Side-chain requirements of a nanobody directed at a ribonuclease P protein

The nanobody covered a surface of the ribonuclease P protein component from Bacteroidota where the end of a helix turns into a β-strand, together with parts of the neighbouring strands. All structures and all effects on binding reported here came from computation rather than experiment.

Target sequence: MKNTYPKHEKLKSKTTIGLLFSEGNSVSKYPLRLVYVPIVPEDNVPIKMGVSVSKKYFKKAVDRNYFKRVLRETYRLNKALLLENMEQPYAFMFFYQSKERLSYEEINKKTIQLFEKCIEAVKTEAK

Starting nanobody: QVQLQESGGGLVQPGGSLRLSCAASGTTLGDYKMGWYRQAPGKERELVASIGRSGSTKYAESVEGRFTISRDNVKNTLYLQMNSLKPEDTAMYYCRDNFWDSWGQGTQVTVSS

Modelled complex:
């Protein structure tokens, strides 16, 4: 599997974003949070991923954009965990929720743990 | 910051009923999916019931027909009505805001004669 974040995997649908807020479940691995909901994709894409970093945590846009890029990179490197272990399509919103500035390596390690936690949560919910 | 406070647990005989409450602050319960979870000694925490923003509900097979999840958006409170209680329902019960992944401290339910 290639380590990409192509346009068709990007979460843009307002309806799908609404579902994430109204029906979404989540997992957390401080400072990361992942909200997820099953979807019926129109384009045969099994995953839609969005990233979010709030002004609450970083006032400067350059800082928010940096952490958004880190979230996108760690998604690209680790998305195979989700794709290979989910039995249906999902939408996700991936959050960095702290003023604390973790290193890229720490964020990547926590991303792996977060995605593993999500896989286990989805398995439990399906039963 | 989201705070969830459970109450209403206790000791009850088999066949009895309890109503659990979860008062919320720092969030509006009506905006997000909410749930009740339970954990018996030596077991993993499991979903008991959930309620989405629309009022759509989901129940664990082991409690369906006996338990009812509801919420009061005016009081900002989540409820779990538990009827026909069995010894296997004995557990610590937790309220959760599923969107924020926020948990209460839990309330103990013990079903014993």
């Amino acid at each position: 599997m290639k380590n990409t974040y192509p346009k068709h995997e990007k979460l843009k649908s307002k309806t799908t974003i609404g579902l994430l807020f109204s029906e979404g479940n989540s997992v957390s691995k401080y400072p990361l949070r992942l909200v997820y909901v099953p979807i019926v994709p129109e384009d045969n894409v099994p995953i839609k991923m969005g990233v979010s970093v709030s002004k609450k945590y970083f006032k400067k846009a350059v800082d928010r954009n940096y952490f958004k890029r880190v979230l996108r990179e760690t998604y690209r490197l680790n998305k195979a965990l989700l794709l290979e272990n989910m039995e249906q399509p999902y939408a996700f919103m991936f959050f960095y929720q702290s003023k604390e500035r973790l290193s890229y390596e720490e964020i990547n390690k926590k991303t792996i743990q977060l995605f593993e936690k999500c896989i286990e949560a989805v398995k439990t919910e399906a039963k | 910051q989201v705070q969830l406070q459970e109450s209403g647990g206790g000791l009850v005989q088999p066949g009895g009923s309890l109503r659990l409450s979860c008062a919320a602050s720092g969030t509006t319960l009506g905006d997000y999916k909410m749930g009740w979870y339970r954990q018996a000694p030596g077991k993993e925490r499991e979903l008991v019931a959930s309620i989405g923003r629309s009022g759509s509900t989901k129940y664990a097979e082991s409690v369906e027909g006996r338990f009812t999840i509801s919420r009061d958006n005016v009081k900002n409170t989540l409820y779990l009505q538990m009827n026909s209680l069995k010894p296997e329902d004995t557990a610590m019960y937790y309220c959760r805001d599923n969107f924020w992944d926020s948990w209460g401290q839990g309330t103990q339910v013990t079903v014993s004669s």

Residues are numbered sequentially along each chain, without an antibody numbering scheme. On the target, L20, F21, S22 and E23 belonged to the helix, G24 formed the turn, and N25 to S28, R33 and V35 lay in strands. The binder's CDR1 and CDR2 faced the helix end, while CDR3 ran along the strand. Each round mutated the incumbent, the best design up to that point, and was judged against it.

Round 1. The mutation examined was G52Y, in CDR2, and predicted binding was greatly diminished by it. G52 had only grazed target S22 and E23, and the tyrosine variant could not be placed reliably on the target. A large, rigid ring may have been more than this spot beside the helix could accommodate.

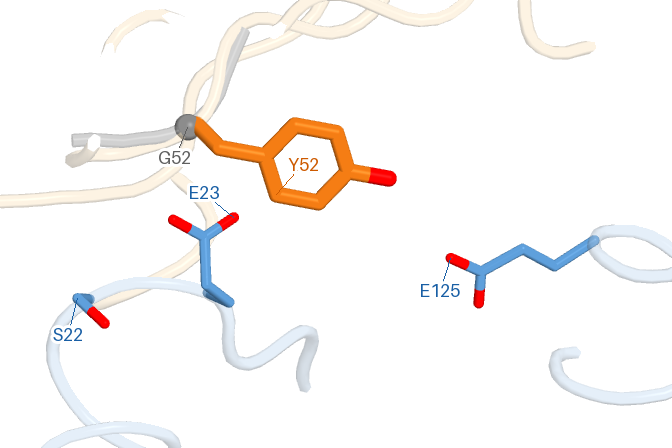
G52Y near target S22, E23 and E125, overlaid on the incumbent's pose, with the old side chain gray, the new one orange and target residues blue. In every panel, a dashed line is a polar contact in that particular model; the description keeps to bonds found in a majority of the models.

Round 2. For D31K, in CDR1, the computed verdict was improved binding. Lysine, like the aspartate before it, lay at the fringe of the interface and scarcely reached target F21 and S22, so the contacts did not explain the gain. The charge reversal may have acted at longer range. D31K was carried forward.

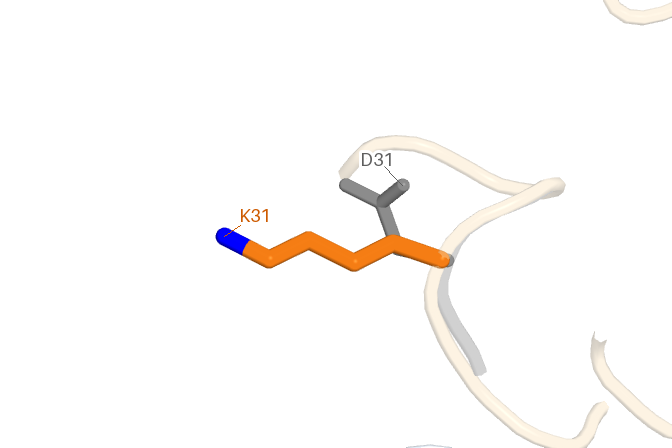
D31K, with no target residue near enough to be drawn.

Round 3. Introducing K33I and G52E together lowered predicted binding sharply. The binder's K33 had rested against target E23, and no dependable pose remained for the variant. The pair removed a positive charge and added a negative one beside that glutamate, which plausibly caused repulsion, although the two effects could not be separated.

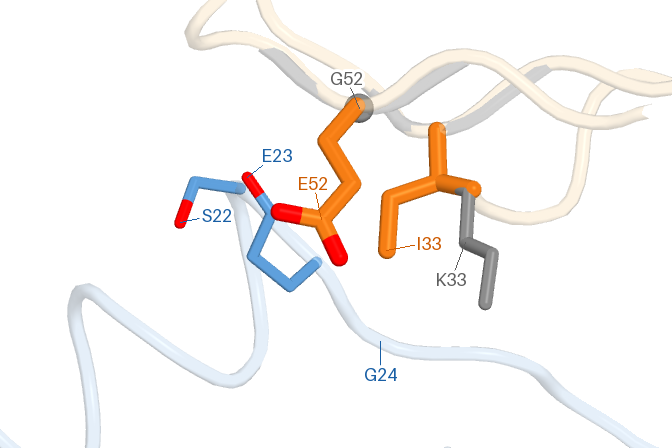
K33I and G52E, overlaid on the incumbent's pose, near target S22, E23 and G24.

Round 4. Once R53L was introduced into CDR2, the modelled interaction weakened greatly. R53 had packed against target S22 and used its backbone to hydrogen-bond to S22 and E23. With leucine, the binder's position became uncertain. A side chain that branches near the main chain may have disturbed this close backbone approach.

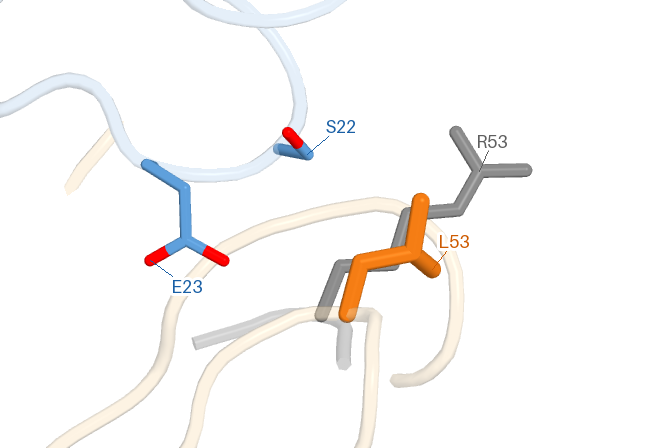
R53L beside target S22 and E23.

Round 5. With F99H, in CDR3, the binder was predicted to grip the target far worse. F99 had packed against target F21 and V35 while its backbone hydrogen-bonded to S26 and R33. The variant yielded no credible complex. Histidine retains a flat ring but is smaller and more polar, and probably suited this hydrophobic patch poorly.

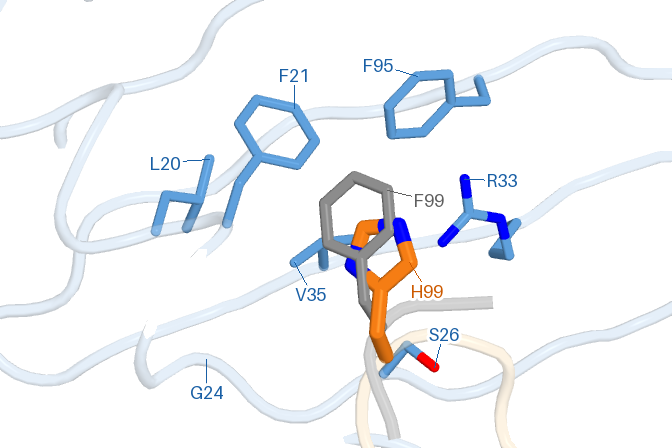
F99H among target L20, F21, S26, R33, V35 and F95.

Round 6. R96S, also in CDR3, was examined, and predicted binding was diminished by it. R96 had hydrogen-bonded to target N25 and the backbone of S26, whereas serine, presumably too short, held no lasting contact. The binder's N98 also lost its hold on N25 and its backbone pairing with S26. New hydrogen bonds, from binder K33 to target F21 and N25 and from N98 to target G24, evidently did not compensate.

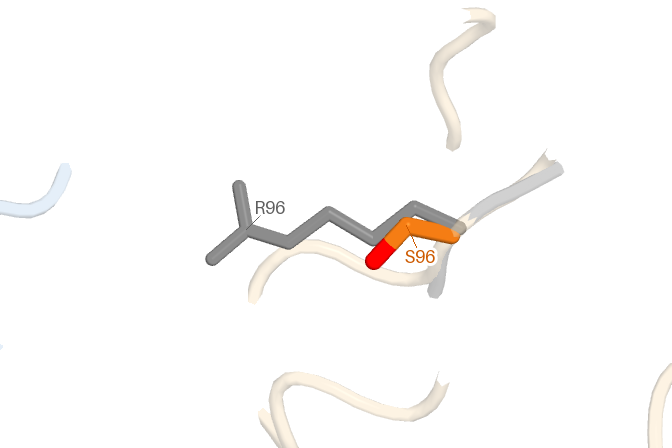
R96S, with the incumbent overlaid on the variant's pose and no target residue near enough to be drawn.

Round 7. The computed verdict on F99L was much worsened binding. No reliable pose replaced the one in which phenylalanine lay against target F21 and V35. Since leucine is also hydrophobic, the patch appeared to need more than a nonpolar side chain, probably the breadth and flatness of the phenyl ring.

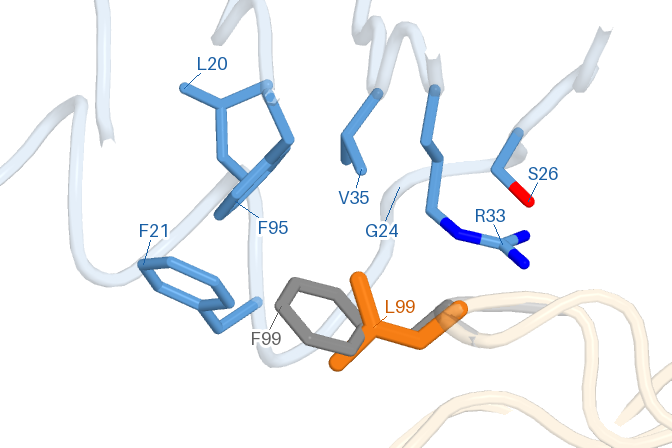
F99L among target L20, F21, S26, R33, V35 and F95.

Round 8. Introducing Y32F with D101K reduced predicted binding severely. The binder's Y32, in CDR1, had packed against target F21, while D101, in CDR3, had hydrogen-bonded to target S26 and S28. The variant found no settled position. Y32F removed only a hydroxyl, whereas D101K replaced a short hydrogen-bond acceptor with a long cation, making it the likelier cause, though neither was tested alone.

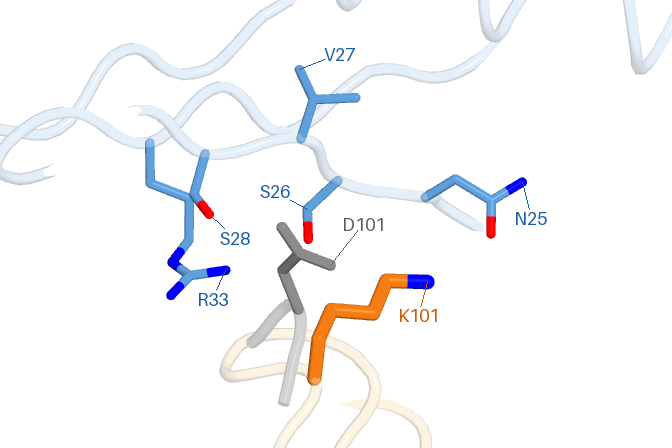
D101K beside target N25, S26, V27, S28 and R33.

Round 9. Once G52N and F99Q were introduced, the modelled interaction became far weaker, and no trustworthy pose emerged. Glutamine put a polar amide where the ring had met target F21 and V35. The earlier results at position 99 suggested that this could suffice, leaving the effect of asparagine near target S22 and E23 unknown.

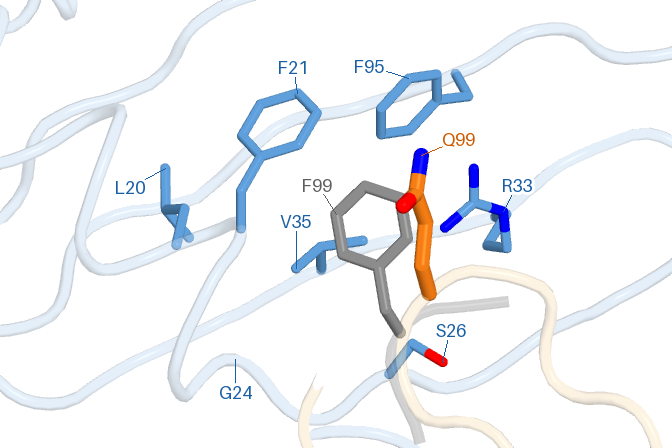
F99Q, overlaid on the incumbent's pose, among target L20, F21, R33 and V35.

Round 10. With Y32I, the binder was expected to hold the target much less well. Tyrosine's packing against target F21 gave way to an uncertain pose. Isoleucine is shorter and branches at its β-carbon, so it may have failed to reach F21 or altered the shape of CDR1.

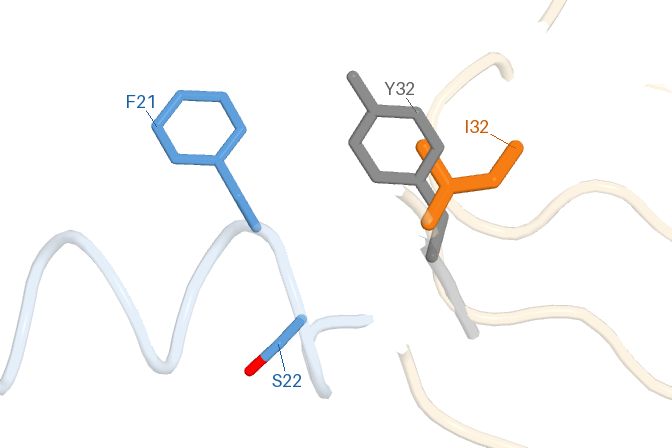
Y32I beside target F21 and S22.

Round 11. F99R was examined, and predicted binding fell steeply. Arginine still packed against target F21 but lost V35 and the backbone hydrogen bonds to S26 and R33. The binder shifted, breaking the hydrogen bonds of its R96 to target N25 and S26 and of its N98 to N25, while its K33 and S54 formed new ones around the helix end. A charge on the hydrophobic patch seemed to dislodge CDR3 more widely.

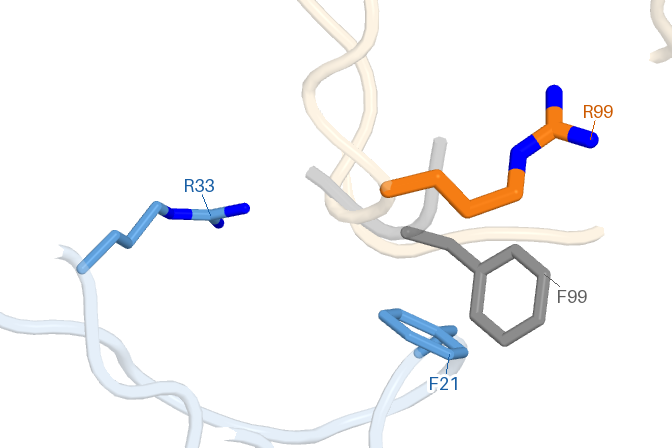
R99 of the F99R variant near target F21 and R33, with the incumbent overlaid on the variant's pose.

Round 12. For N98G, in CDR3, the computed verdict was far poorer binding. N98 had packed against and hydrogen-bonded to target N25, and had paired its backbone with S26. The glycine variant had no well-defined pose. Removing the amide sacrificed the N25 contacts, and the added flexibility probably loosened the backbone pairing too.

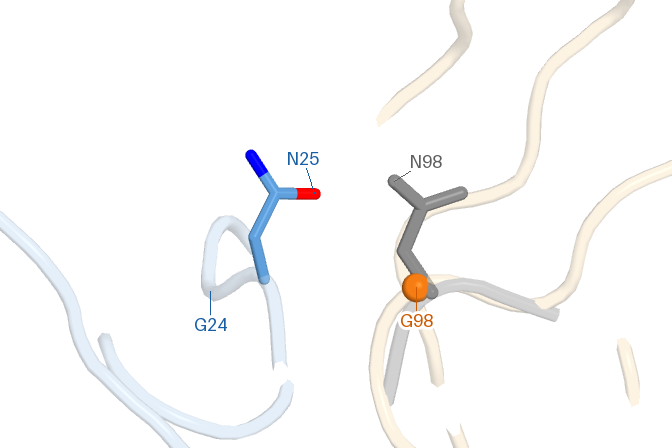
N98G beside target G24 and N25.

Round 13. Introducing R53A raised predicted binding. Alanine kept the packing against target S22 and the backbone hydrogen bonds to S22 and E23, so these had not required the long arginine side chain. The binder's S54 gained hydrogen bonds to E23, and its F99 regained packing against target L20. A methyl group apparently let the loop settle against the helix where the branched leucine had not. R53A was retained.

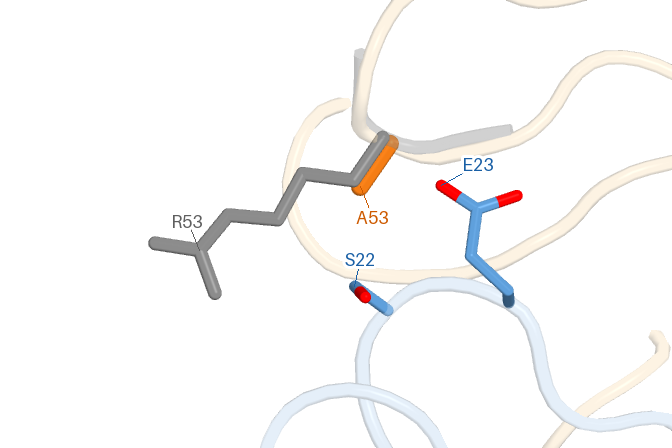
R53A beside target S22 and E23.

Round 14. Once F99M was introduced, the modelled interaction weakened markedly. Methionine preserved packing against target F21 and V35 and the backbone hydrogen bond to R33, but lost the contacts with L20 and S26. A flexible nonpolar chain thus seemed to cover only part of what the ring had covered.

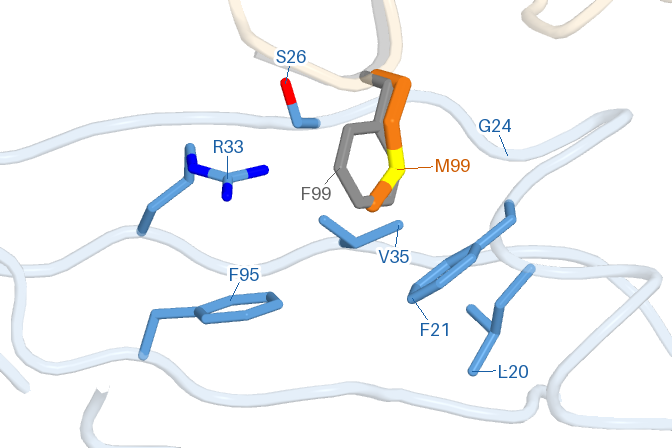
F99M among target L20, F21, S26, R33, V35 and F95.

Round 15. With Y32R and G52I together, the binder was predicted to grip the target better. R32 packed against target F21 as tyrosine had, perhaps through its long aliphatic stem. I52 packed against target E23, which glycine had only brushed, although the binder's A53 and S54 lost their hydrogen bonds to that residue. Position 52 therefore had room for a side chain more compact than tyrosine. Neither mutation could be credited alone, and both passed into the incumbent.

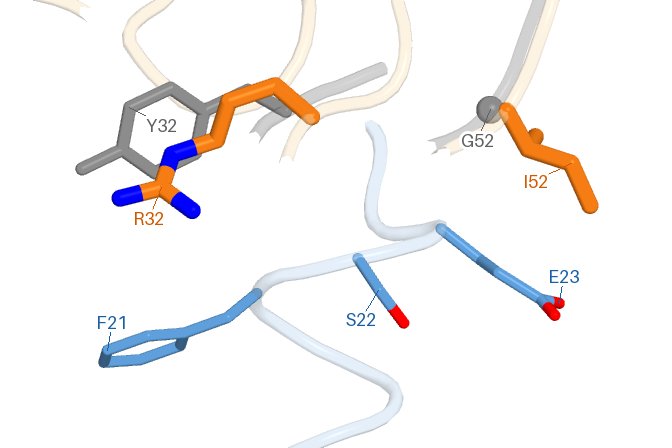
Y32R and G52I beside target F21, S22 and E23.

Round 16. K33D and F99P were examined together, and predicted binding was greatly diminished. The binder's K33 had paired its backbone with target S22 and packed against E23, and no convincing pose survived. Aspartate brought a like charge near E23, while proline removed both the aromatic ring and a backbone hydrogen-bond donor. Either could have been responsible.

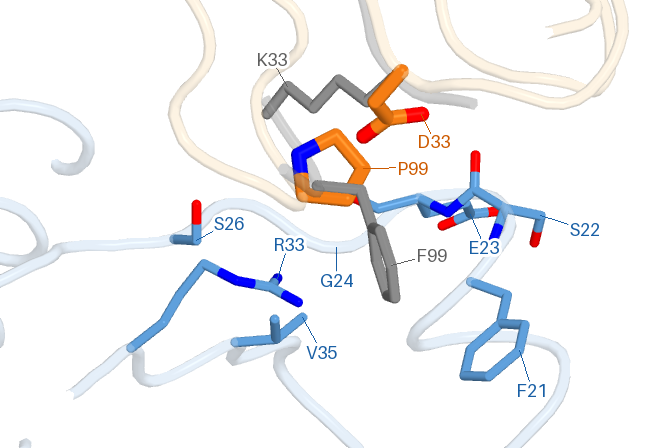
F99P and K33D, overlaid on the incumbent's pose, near target F21, S22, E23, R33 and V35.

Round 17. The computed verdict on R32A with A53V was much weaker binding, and the variant could not be positioned with confidence. Alanine probably fell short of target F21, and valine introduced a branch where the binder's backbone approached target S22. Both readings agreed with earlier rounds, but the pairing left their shares unresolved.

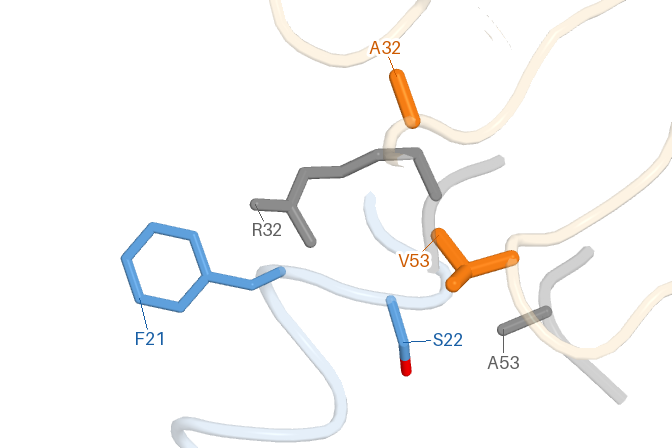
A53V and R32A beside target F21 and S22.

Round 18. Introducing I52T lowered predicted binding. Threonine still packed against target E23 and added a hydrogen bond to it. However, the binder's K33 traded its E23 packing for hydrogen bonds to target F21, G24 and N25, and its R96 lost the bonds to N25 and S26. The local polar gain appeared to be outweighed by this rearrangement.

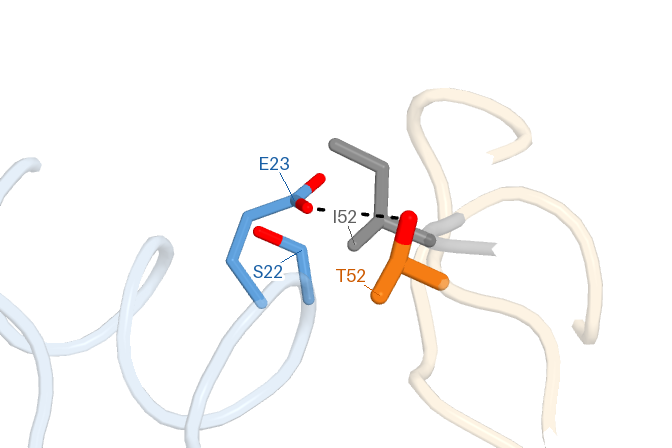
I52T beside target S22 and E23.

The best design was the incumbent from round 15, carrying D31K, Y32R, G52I and R53A. Its predicted binding was far better than that of the starting nanobody, and its interface was modelled with confidence. CDR3 was unchanged, and the binder's K58 also hydrogen-bonded to the backbone of target E125.

Final nanobody: QVQLQESGGGLVQPGGSLRLSCAASGTTLGKRKMGWYRQAPGKERELVASIIASGSTKYAESVEGRFTISRDNVKNTLYLQMNSLKPEDTAMYYCRDNFWDSWGQGTQVTVSS

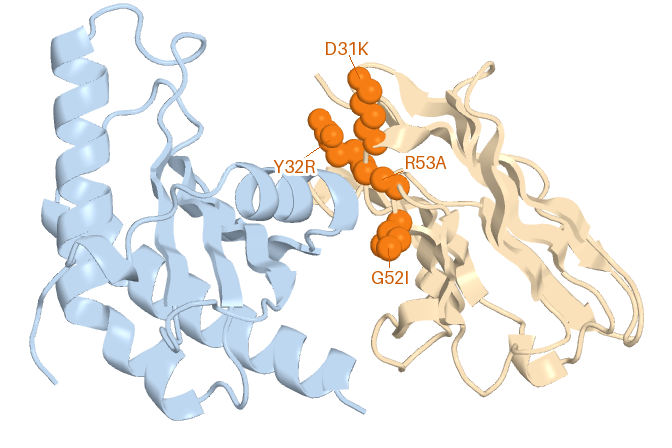
The final complex, with the target pale blue, the binder pale orange and the side chains that differ from the start as orange spheres.

Taken together, the predictions favored a binder anchored by CDR3. They called for phenylalanine at position 99, against target L20, F21 and V35; every replacement tried, whether aliphatic, polar or charged, fared much worse. Along the target strand they favored the long arginine at 96 and the asparagine amide at 98, both reaching N25 and S26. The binder's D101, bonded to target S28, and K33, against target E23, appeared worth keeping, although they were changed only in pairs, and its W100, against target R33, went untested.

At the helix end, the predictions favored a side chain at binder position 32 long enough to lie against target F21, isoleucine over threonine or tyrosine at 52, a small alanine at 53 and lysine over aspartate at 31. They argued against losing the phenyl ring at 99, shortening 96 or 98, placing branched side chains at 32 or 53 and, more tentatively, adding negative charge near target E23.